The target was a bacterial PTS EIIA type-2 domain-containing protein. Domains of this family relay phosphoryl groups in the phosphotransferase system, best known for sugar uptake.

Target sequence: MSLTQILHPTCIKVPLQGKDKYTVITELIDLLDSNGILQDRDTALEAVIVREQTRSTGIGTGIAIPHGKCKAVKELVMAIGISPEPIDFESVDSKPVTIVILLVSPTDQTGPHIQALARISRLMLDEQFRLSLEHANSAEEVYKLLYKKDSEGTVS

The starting design was a 76-residue minibinder: QLEEVLKEFEDILEELMMMLMRMQMANHKFKKKSEINGEIEKVLDKIEKIINKMMEFVEKFAKEVQKEQKAEKAKQ

Folding the sequences together gives this model.
Amino acid sequence: MSLTQILHPTCIKVPLQGKDKYTVITELIDLLDSNGILQDRDTALEAVIVREQTRSTGIGTGIAIPHGKCKAVKELVMAIGISPEPIDFESVDSKPVTIVILLVSPTDQTGPHIQALARISRLMLDEQFRLSLEHANSAEEVYKLLYKKDSEGTVS
Amino acid sequence: QLEEVLKEFEDILEELMMMLMRMQMANHKFKKKSEINGEIEKVLDKIEKIINKMMEFVEKFAKEVQKEQKAEKAKQ
Repeated sequence: MSLTQILHPTCIKVPLQGKDKYTVITELIDLLDSNGILQDRDTALEAVIVREQTRSTGIGTGIAIPHGKCKAVKELVMAIGISPEPIDFESVDSKPVTIVILLVSPTDQTGPHIQALARISRLMLDEQFRLSLEHANSAEEVYKLLYKKDSEGTVS
Repeated sequence: QLEEVLKEFEDILEELMMMLMRMQMANHKFKKKSEINGEIEKVLDKIEKIINKMMEFVEKFAKEVQKEQKAEKAKQ
């Protein structure tokens, strides 16, 4: 799976303006909605918030992947935000988050949903890549970094 | 009932993938400091392969549910 197939360049926000996890989740949902991607903004927001309340999606090393499944989208979509100030996501390693990757999936596409989670995690193992994202100054820079990194891993 | 079983499998696979991602991150953080981290990485790689295989089964299940639902509607 290629992550750039599910990420539109306009669905990247640098910098995030929210200061807590539910505010940045809302900010990224609103970004998707303003791009005409969501059929129902409130349904998508609720799905992601409810999932996050069940168990934190902060996976460590400054990364969180808030996500939800709902009928407000026709296909898997992604939004990315970079926060200039660390956000408490209640991550498993107790470290604050600077890179937030939001996924919204149709309720009947579990395969693509799980594959996207796995792919993101694999890319984020690379510390230099995480640092490059964290220090990115624009949405265009984030998109180019992701495109390049994702292309390096597609030979398998 | 089949739909409920499918939903449970999907939820469990998501949980397993999230748990795997957390372990991969934690282990990778210290990989350069210990040989035990290399051994843990090998186990995590096996777990990922198992999750991927389970995803294949869930997709197969979803197709069977859809096929049976179409057959039931055709009998109406």

The site on the target combined a helical stretch from Thr110 to Leu125, a loop from Arg55 to Thr61, and the strand residues His67 and Lys69. Nonpolar side chains such as Ile59, Ile114 and Leu117 lay among basic ones, including Arg51, Arg55 and Arg122. The binder met this surface with two helices, the first supplying most of the contacts.

All structures and binding effects here were model predictions, and experiments might show something different. Each mutant was compared with the parent, meaning the best design up to that point.

## R22F and E59M

The binder's Arg22 hydrogen-bonded to the backbone of the target's Ser56 and lay against Ile59, Val92 and the like-charged Arg55. Its Glu59 only grazed the target's Gly111. With both replaced, the mutant was a poorer predicted binder.

Met59 settled against Gly111, but Phe22 kept only Val92. The binder's Glu14 also lost a salt bridge to the target's Arg51 while gaining a hydrogen bond to His113. Losing the loop contacts may have mattered, though neither substitution was tested alone.

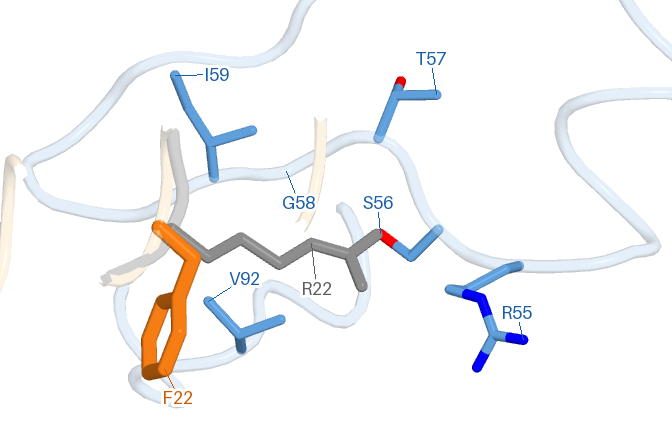
R22F near the target's Arg55, Ser56, Ile59 and Val92, with the old side chain gray, the new one orange and target residues blue. The close-ups each come from a single predicted structure, whose polar contacts are dashed; the discussion ignores those that don't recur across predictions.

## E14I

Glu14, in the binder's first helix, formed a salt bridge with the target's Arg51 and a hydrogen bond with His67. Isoleucine here was predicted to strengthen binding greatly, and this mutant became the parent.

Ile14 nestled against the target's Lys69, Thr110, His113 and Ile114, while the binder's Met17 gained contact with Leu117. Burying a carboxylate costs favorable interactions with water, so a nonpolar side chain probably suited this spot better, even without the salt bridge.

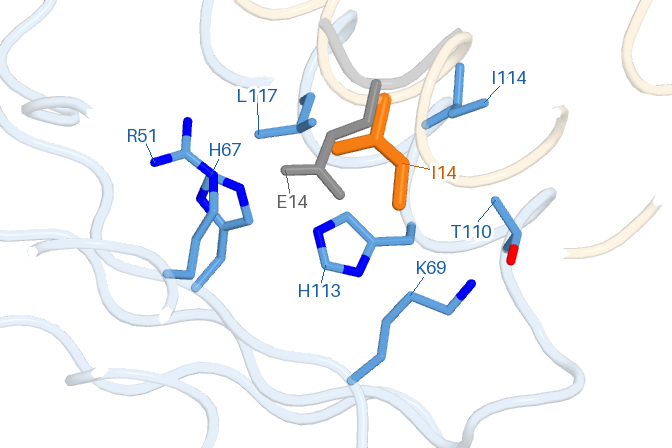
E14I among the target's Arg51, His67, Lys69, Thr110, His113 and Ile114.

## H28Q

The binder's His28 rested against the target's Leu125 and hydrogen-bonded to its backbone. The glutamine mutant was predicted to bind about as tightly as the parent, which was retained.

Gln28 preserved both interactions and added a hydrogen bond to the target's Arg130, while the binder's Met25 lost contact with that arginine. An exposed hydrogen bond often adds little because water competes for it.

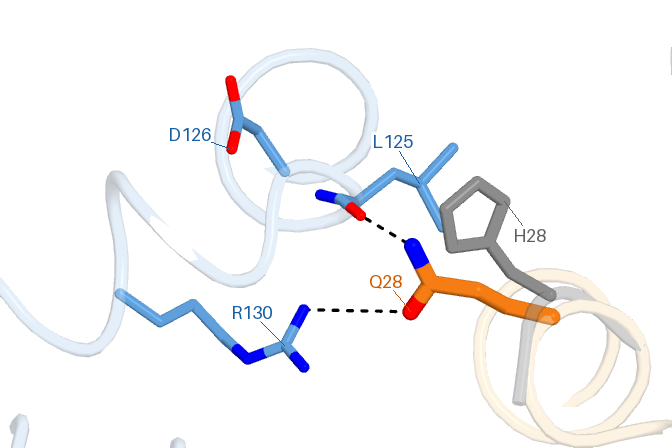
H28Q beside the target's Leu125, Asp126 and Arg130.

## I14T and E15D

The binder's Ile14 touched the target's Lys69, Thr110, His113 and Ile114, and neighboring Glu15 formed salt bridges with Arg51 and Arg55. Together, these substitutions were expected to reduce affinity sharply.

Asp15 kept both salt bridges, whereas the smaller, more polar Thr14 reached only Ile114. That suggested lost packing at position 14, although the shorter acid could also have contributed.

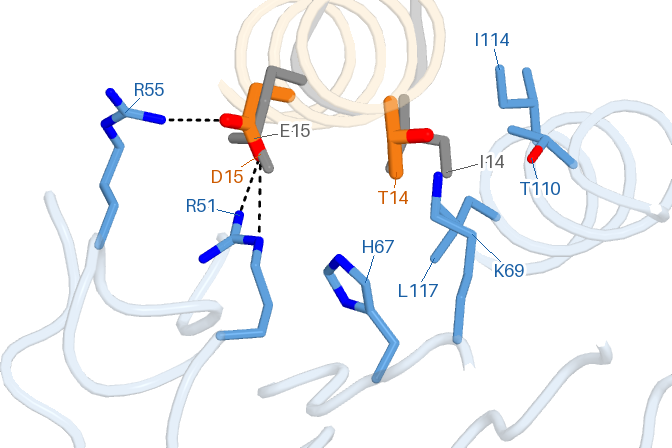
I14T and E15D with the target's Arg51, Arg55, Lys69, Thr110 and Ile114.

## M55E

Met55, in the binder's second helix, covered the target's Thr110, Gly111 and Ile114. Changing it to glutamate gave a far poorer predicted binder.

The mutant could not be placed reliably on the target, so its contacts were unknown. A plausible cause was the cost of pressing a charge against an uncharged patch.

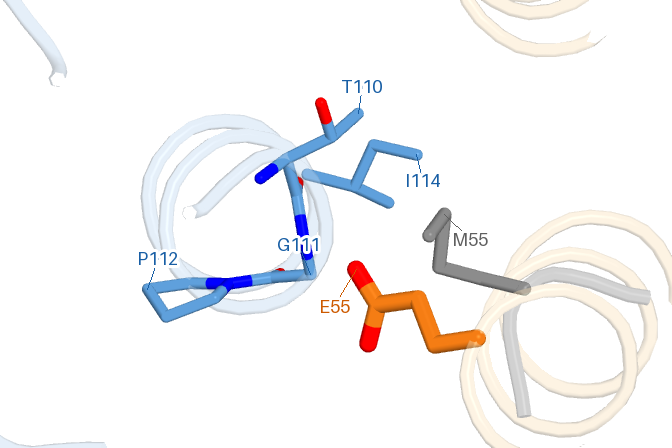
M55E laid onto the parent's pose, near the target's Thr110, Gly111, Pro112 and Ile114.

## M18L and K29G

The binder's Met18 fitted against the target's Thr57, His67 and Leu117. Its Lys29 touched the target's Thr61 and paired with Asp93, close to the like-charged Lys95. This double mutant was predicted to bind much more weakly.

Leu18 merely brushed Arg51, Ile59 and His67, and Gly29 made no lasting contact. Leucine may have lacked methionine's reach, while glycine removed a salt bridge and tends to destabilize helices. Their effects could not be separated.

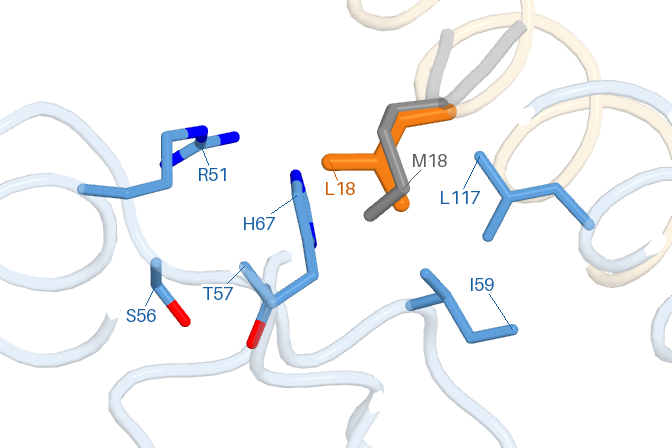
M18L near the target's Arg51, Thr57, Ile59, His67 and Leu117.

## I14K

This substitution returned to the binder's Ile14, seated against the target's Lys69, Thr110, His113 and Ile114. Lysine was predicted to weaken binding severely.

Lys14 retained His113 and Ile114 and reached His67, but lost Lys69 and Thr110. Its positive charge was probably unwelcome near the target's Lys69. With glutamate also inferior, the position appeared to prefer a nonpolar side chain to either charge.

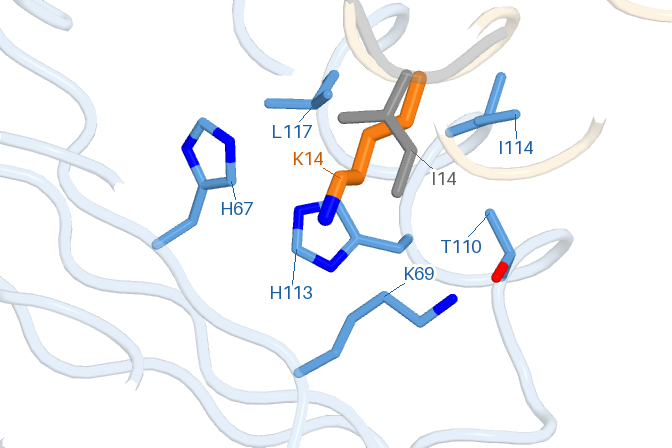
I14K among the target's His67, Lys69, Thr110, His113 and Ile114.

## E15K

The binder's Glu15 paired with the target's Arg51 and Arg55. Reversing its charge was expected to reduce affinity substantially.

No dependable binding arrangement emerged. Lysine presumably replaced attraction to the arginines with repulsion.

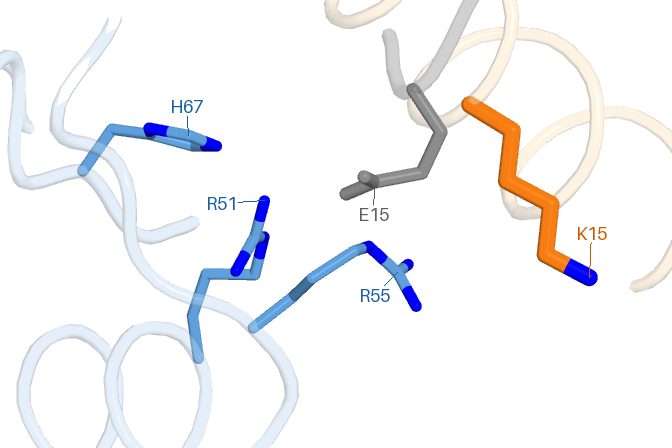
E15K laid onto the parent's pose, with the target's Arg51, Arg55 and His67.

## E10T and E48W

The binder's Glu10 formed a salt bridge with the target's Lys69 and a hydrogen bond with Thr110. In the second helix, Glu48 touched the target's Ala118 and paired with Arg122. Replacing both produced a much poorer predicted binder.

Thr10 kept the hydrogen bond and reached Ile114, and Trp48 lay against Ala118 and Ser121. Both salt bridges were gone, however, and the added packing apparently did not compensate. Neither substitution could be blamed individually.

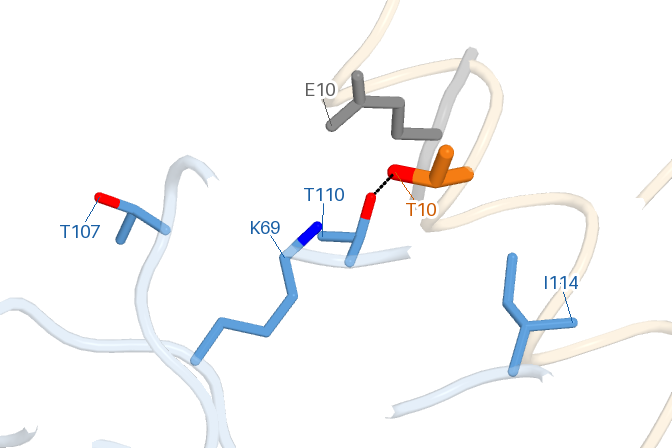
E10T near the target's Lys69, Thr107, Thr110 and Ile114.

## M17I

The binder's Met17 lay across the target's Ile114, Leu117 and Ala118. The isoleucine mutant was predicted to bind more weakly.

Ile17 touched the same residues, so the contacts did not explain the result. Its stiffer, branched shape may have fitted less comfortably.

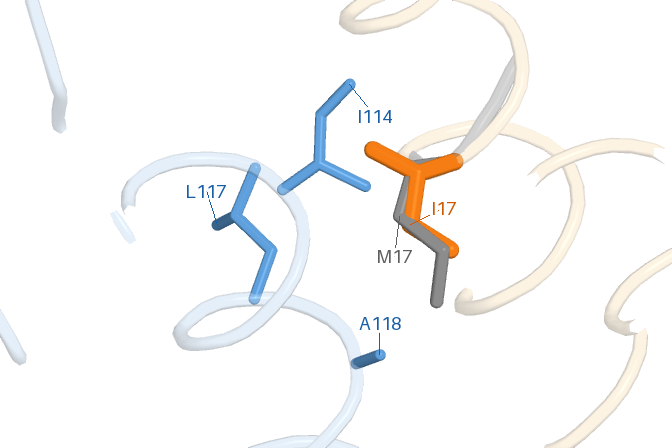
M17I against the target's Ile114, Leu117 and Ala118.

## R22Q and H28S

The binder's Arg22 and His28 hydrogen-bonded to the target's backbone at Ser56 and Leu125, respectively, and Arg22 also touched Ile59 and Val92. The paired substitutions were predicted to weaken binding considerably.

Gln22 still touched Ile59 and Val92, but Ser28 scarcely reached Leu125, and both hydrogen bonds disappeared. The binder's Glu10 and Ile14 also lost interactions with the target's Thr110. The shorter side chains may have anchored the helix less well, though their shares were unclear.

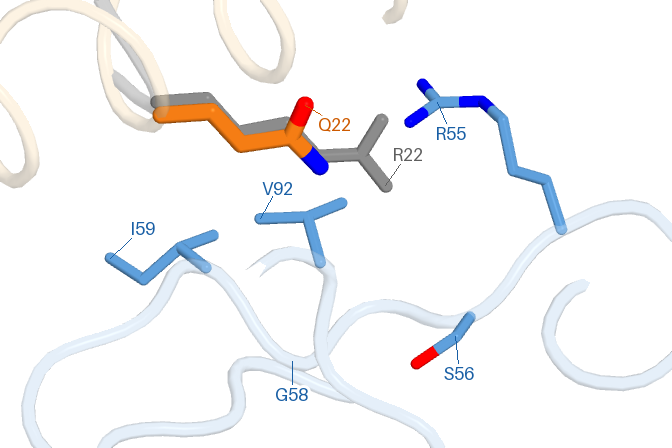
R22Q beside the target's Arg55, Ser56, Ile59 and Val92.

## M18Y

Here the binder's Met18, in contact with the target's Thr57, His67 and Leu117, was changed alone. Tyrosine was expected to reduce affinity.

Tyr18 kept Thr57 and His67 and added Ile59 and Ile65, but lost Leu117, as Leu18 had. Methionine's slender, flexible chain probably fitted this space better than a ring or a branch.

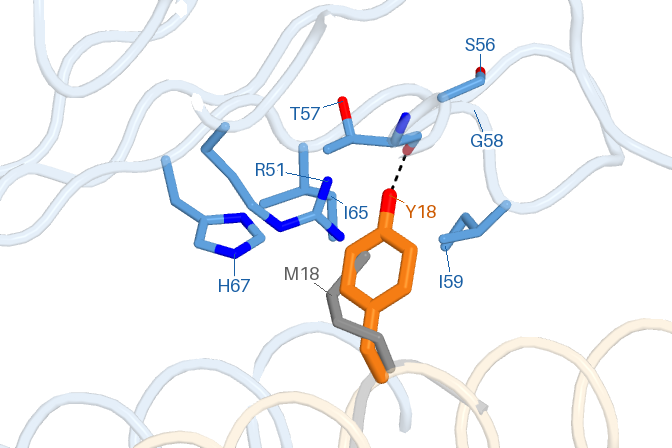
M18Y among the target's Thr57, Ile59, Ile65 and His67.

## N52F

Asn52, in the binder's second helix, made only glancing contact with the target's Ile114. The phenylalanine mutant was a better predicted binder and became the parent, carrying E14I with it.

Phe52 spread over the target's Ile114, Gln115 and Ala118. Its ring likely buried surface that asparagine had left poorly covered, outweighing the loss of contacts from the binder's Met25 and Lys29 to the target's Thr61.

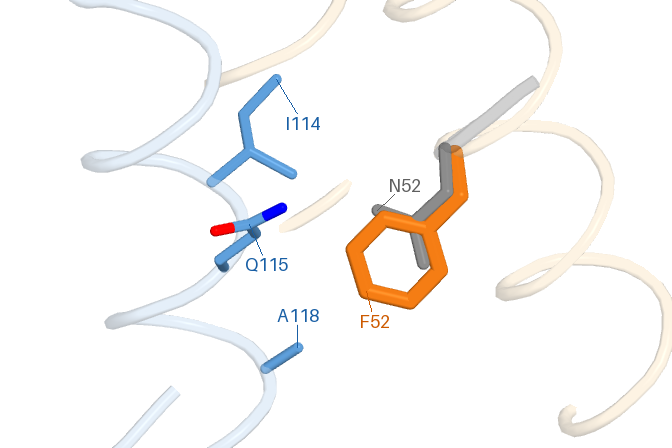
N52F against the target's Ile114, Gln115 and Ala118.

## M25F

The binder's Met25 touched the target's Ile59, Ser121, Met124 and Leu125. Phenylalanine left predicted binding essentially unchanged and was not kept.

Phe25 held those contacts and added Thr61 and Ile63. The patch seemed to accept either large hydrophobic residue, and a wider footprint brought no evident benefit.

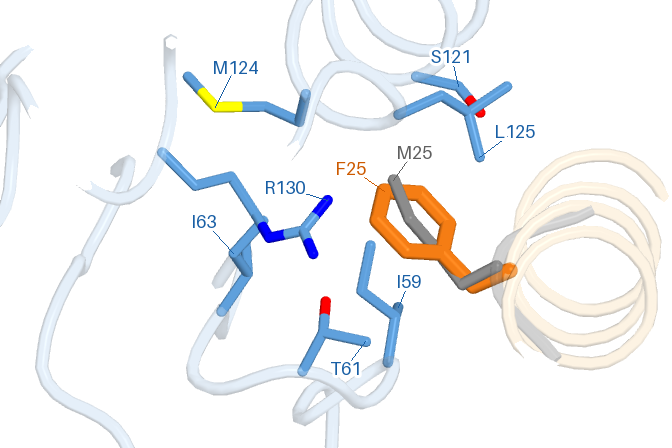
M25F among the target's Ile59, Thr61, Ile63, Ser121, Met124 and Leu125.

## E41M

Glu41, in the binder's second helix, had no persistent contact with the target. Methionine was expected to leave affinity about the same, so the parent stayed.

Met41 only skimmed the target's Arg122 and Leu125, probably too peripheral to bury much surface.

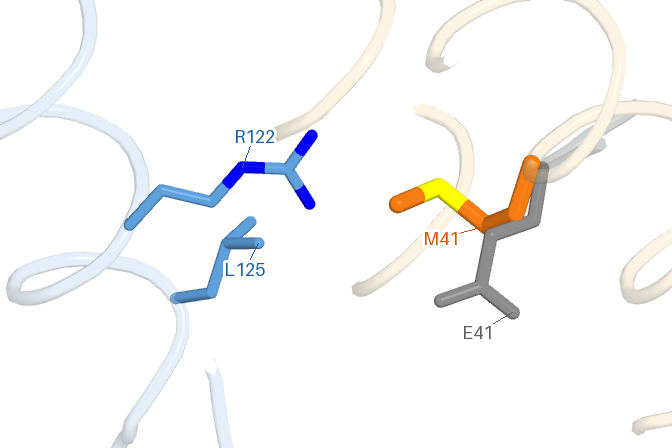
E41M near the target's Arg122 and Leu125.

## M21I and R22K

The binder's Met21 contacted the target's Ile59, Ile65, Leu117 and Ser121. Its Arg22 hydrogen-bonded to the Ser56 backbone and touched Ile59 and Val92, close to the target's positively charged Arg51 and Arg55. The double mutant was predicted to bind more tightly and was adopted.

Ile21 kept all but Ile65, and the binder's Met25 and Lys29 regained the target's Thr61. Lys22 preserved the hydrogen bond, which Phe22 and Gln22 had lacked, and the packing, but no longer crowded the arginines. Reduced repulsion may have helped, though neither substitution was isolated.

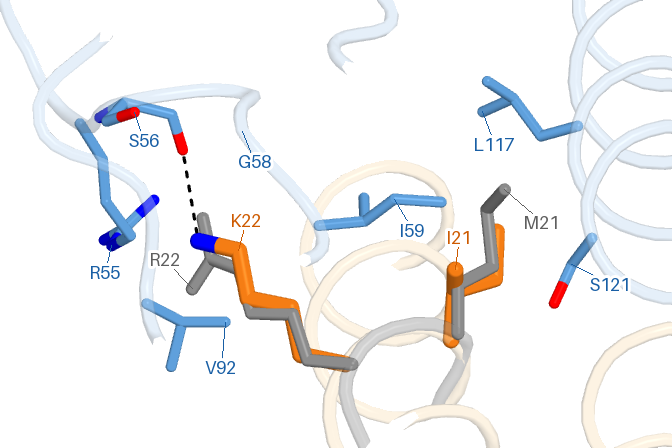
M21I and R22K with the target's Arg55, Ser56, Ile59, Val92, Leu117 and Ser121.

## The final design

The best design overall combined E14I, M21I, R22K and N52F. It was a far better predicted binder than the starting design, and its interface was modelled with confidence.

Final sequence: QLEEVLKEFEDILIELMMMLIKMQMANHKFKKKSEINGEIEKVLDKIEKIIFKMMEFVEKFAKEVQKEQKAEKAKQ

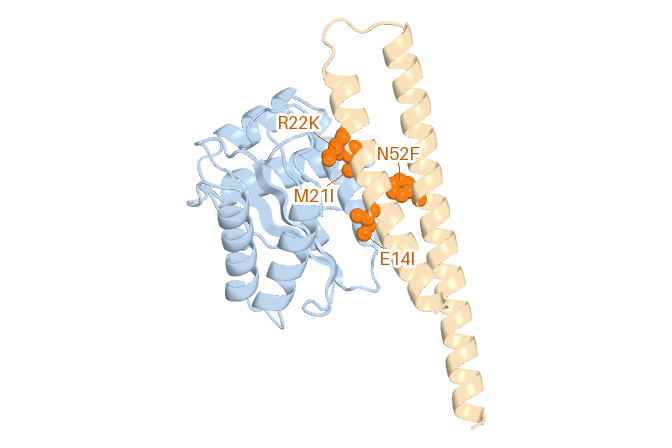
The whole final complex, with the target pale blue, the binder pale orange and side chains differing from the start as orange spheres.

The predictions favored a nonpolar core centered on the target's Ile114, Leu117 and Ala118. On the binder, that meant isoleucine at 14, phenylalanine at 52 and methionine at 17, 18 and 55. Toward the target's Ile59, isoleucine at 21 worked alongside lysine at 22, and either methionine or phenylalanine served at 25.

Around that core, the predictions favored an acid at binder position 15, facing the target's Arg51 and Arg55. Evidence from double mutants also supported acids at 10 and 48, facing the target's Lys69 and Arg122, and hydrogen-bond donors at 22 and 28 long enough to reach its backbone. The predictions argued against either charge at 14, glutamate at 55, lysine at 15, and branching or ring bulk in place of methionine at 17 or 18, respectively. Extra contacts at the rim offered little.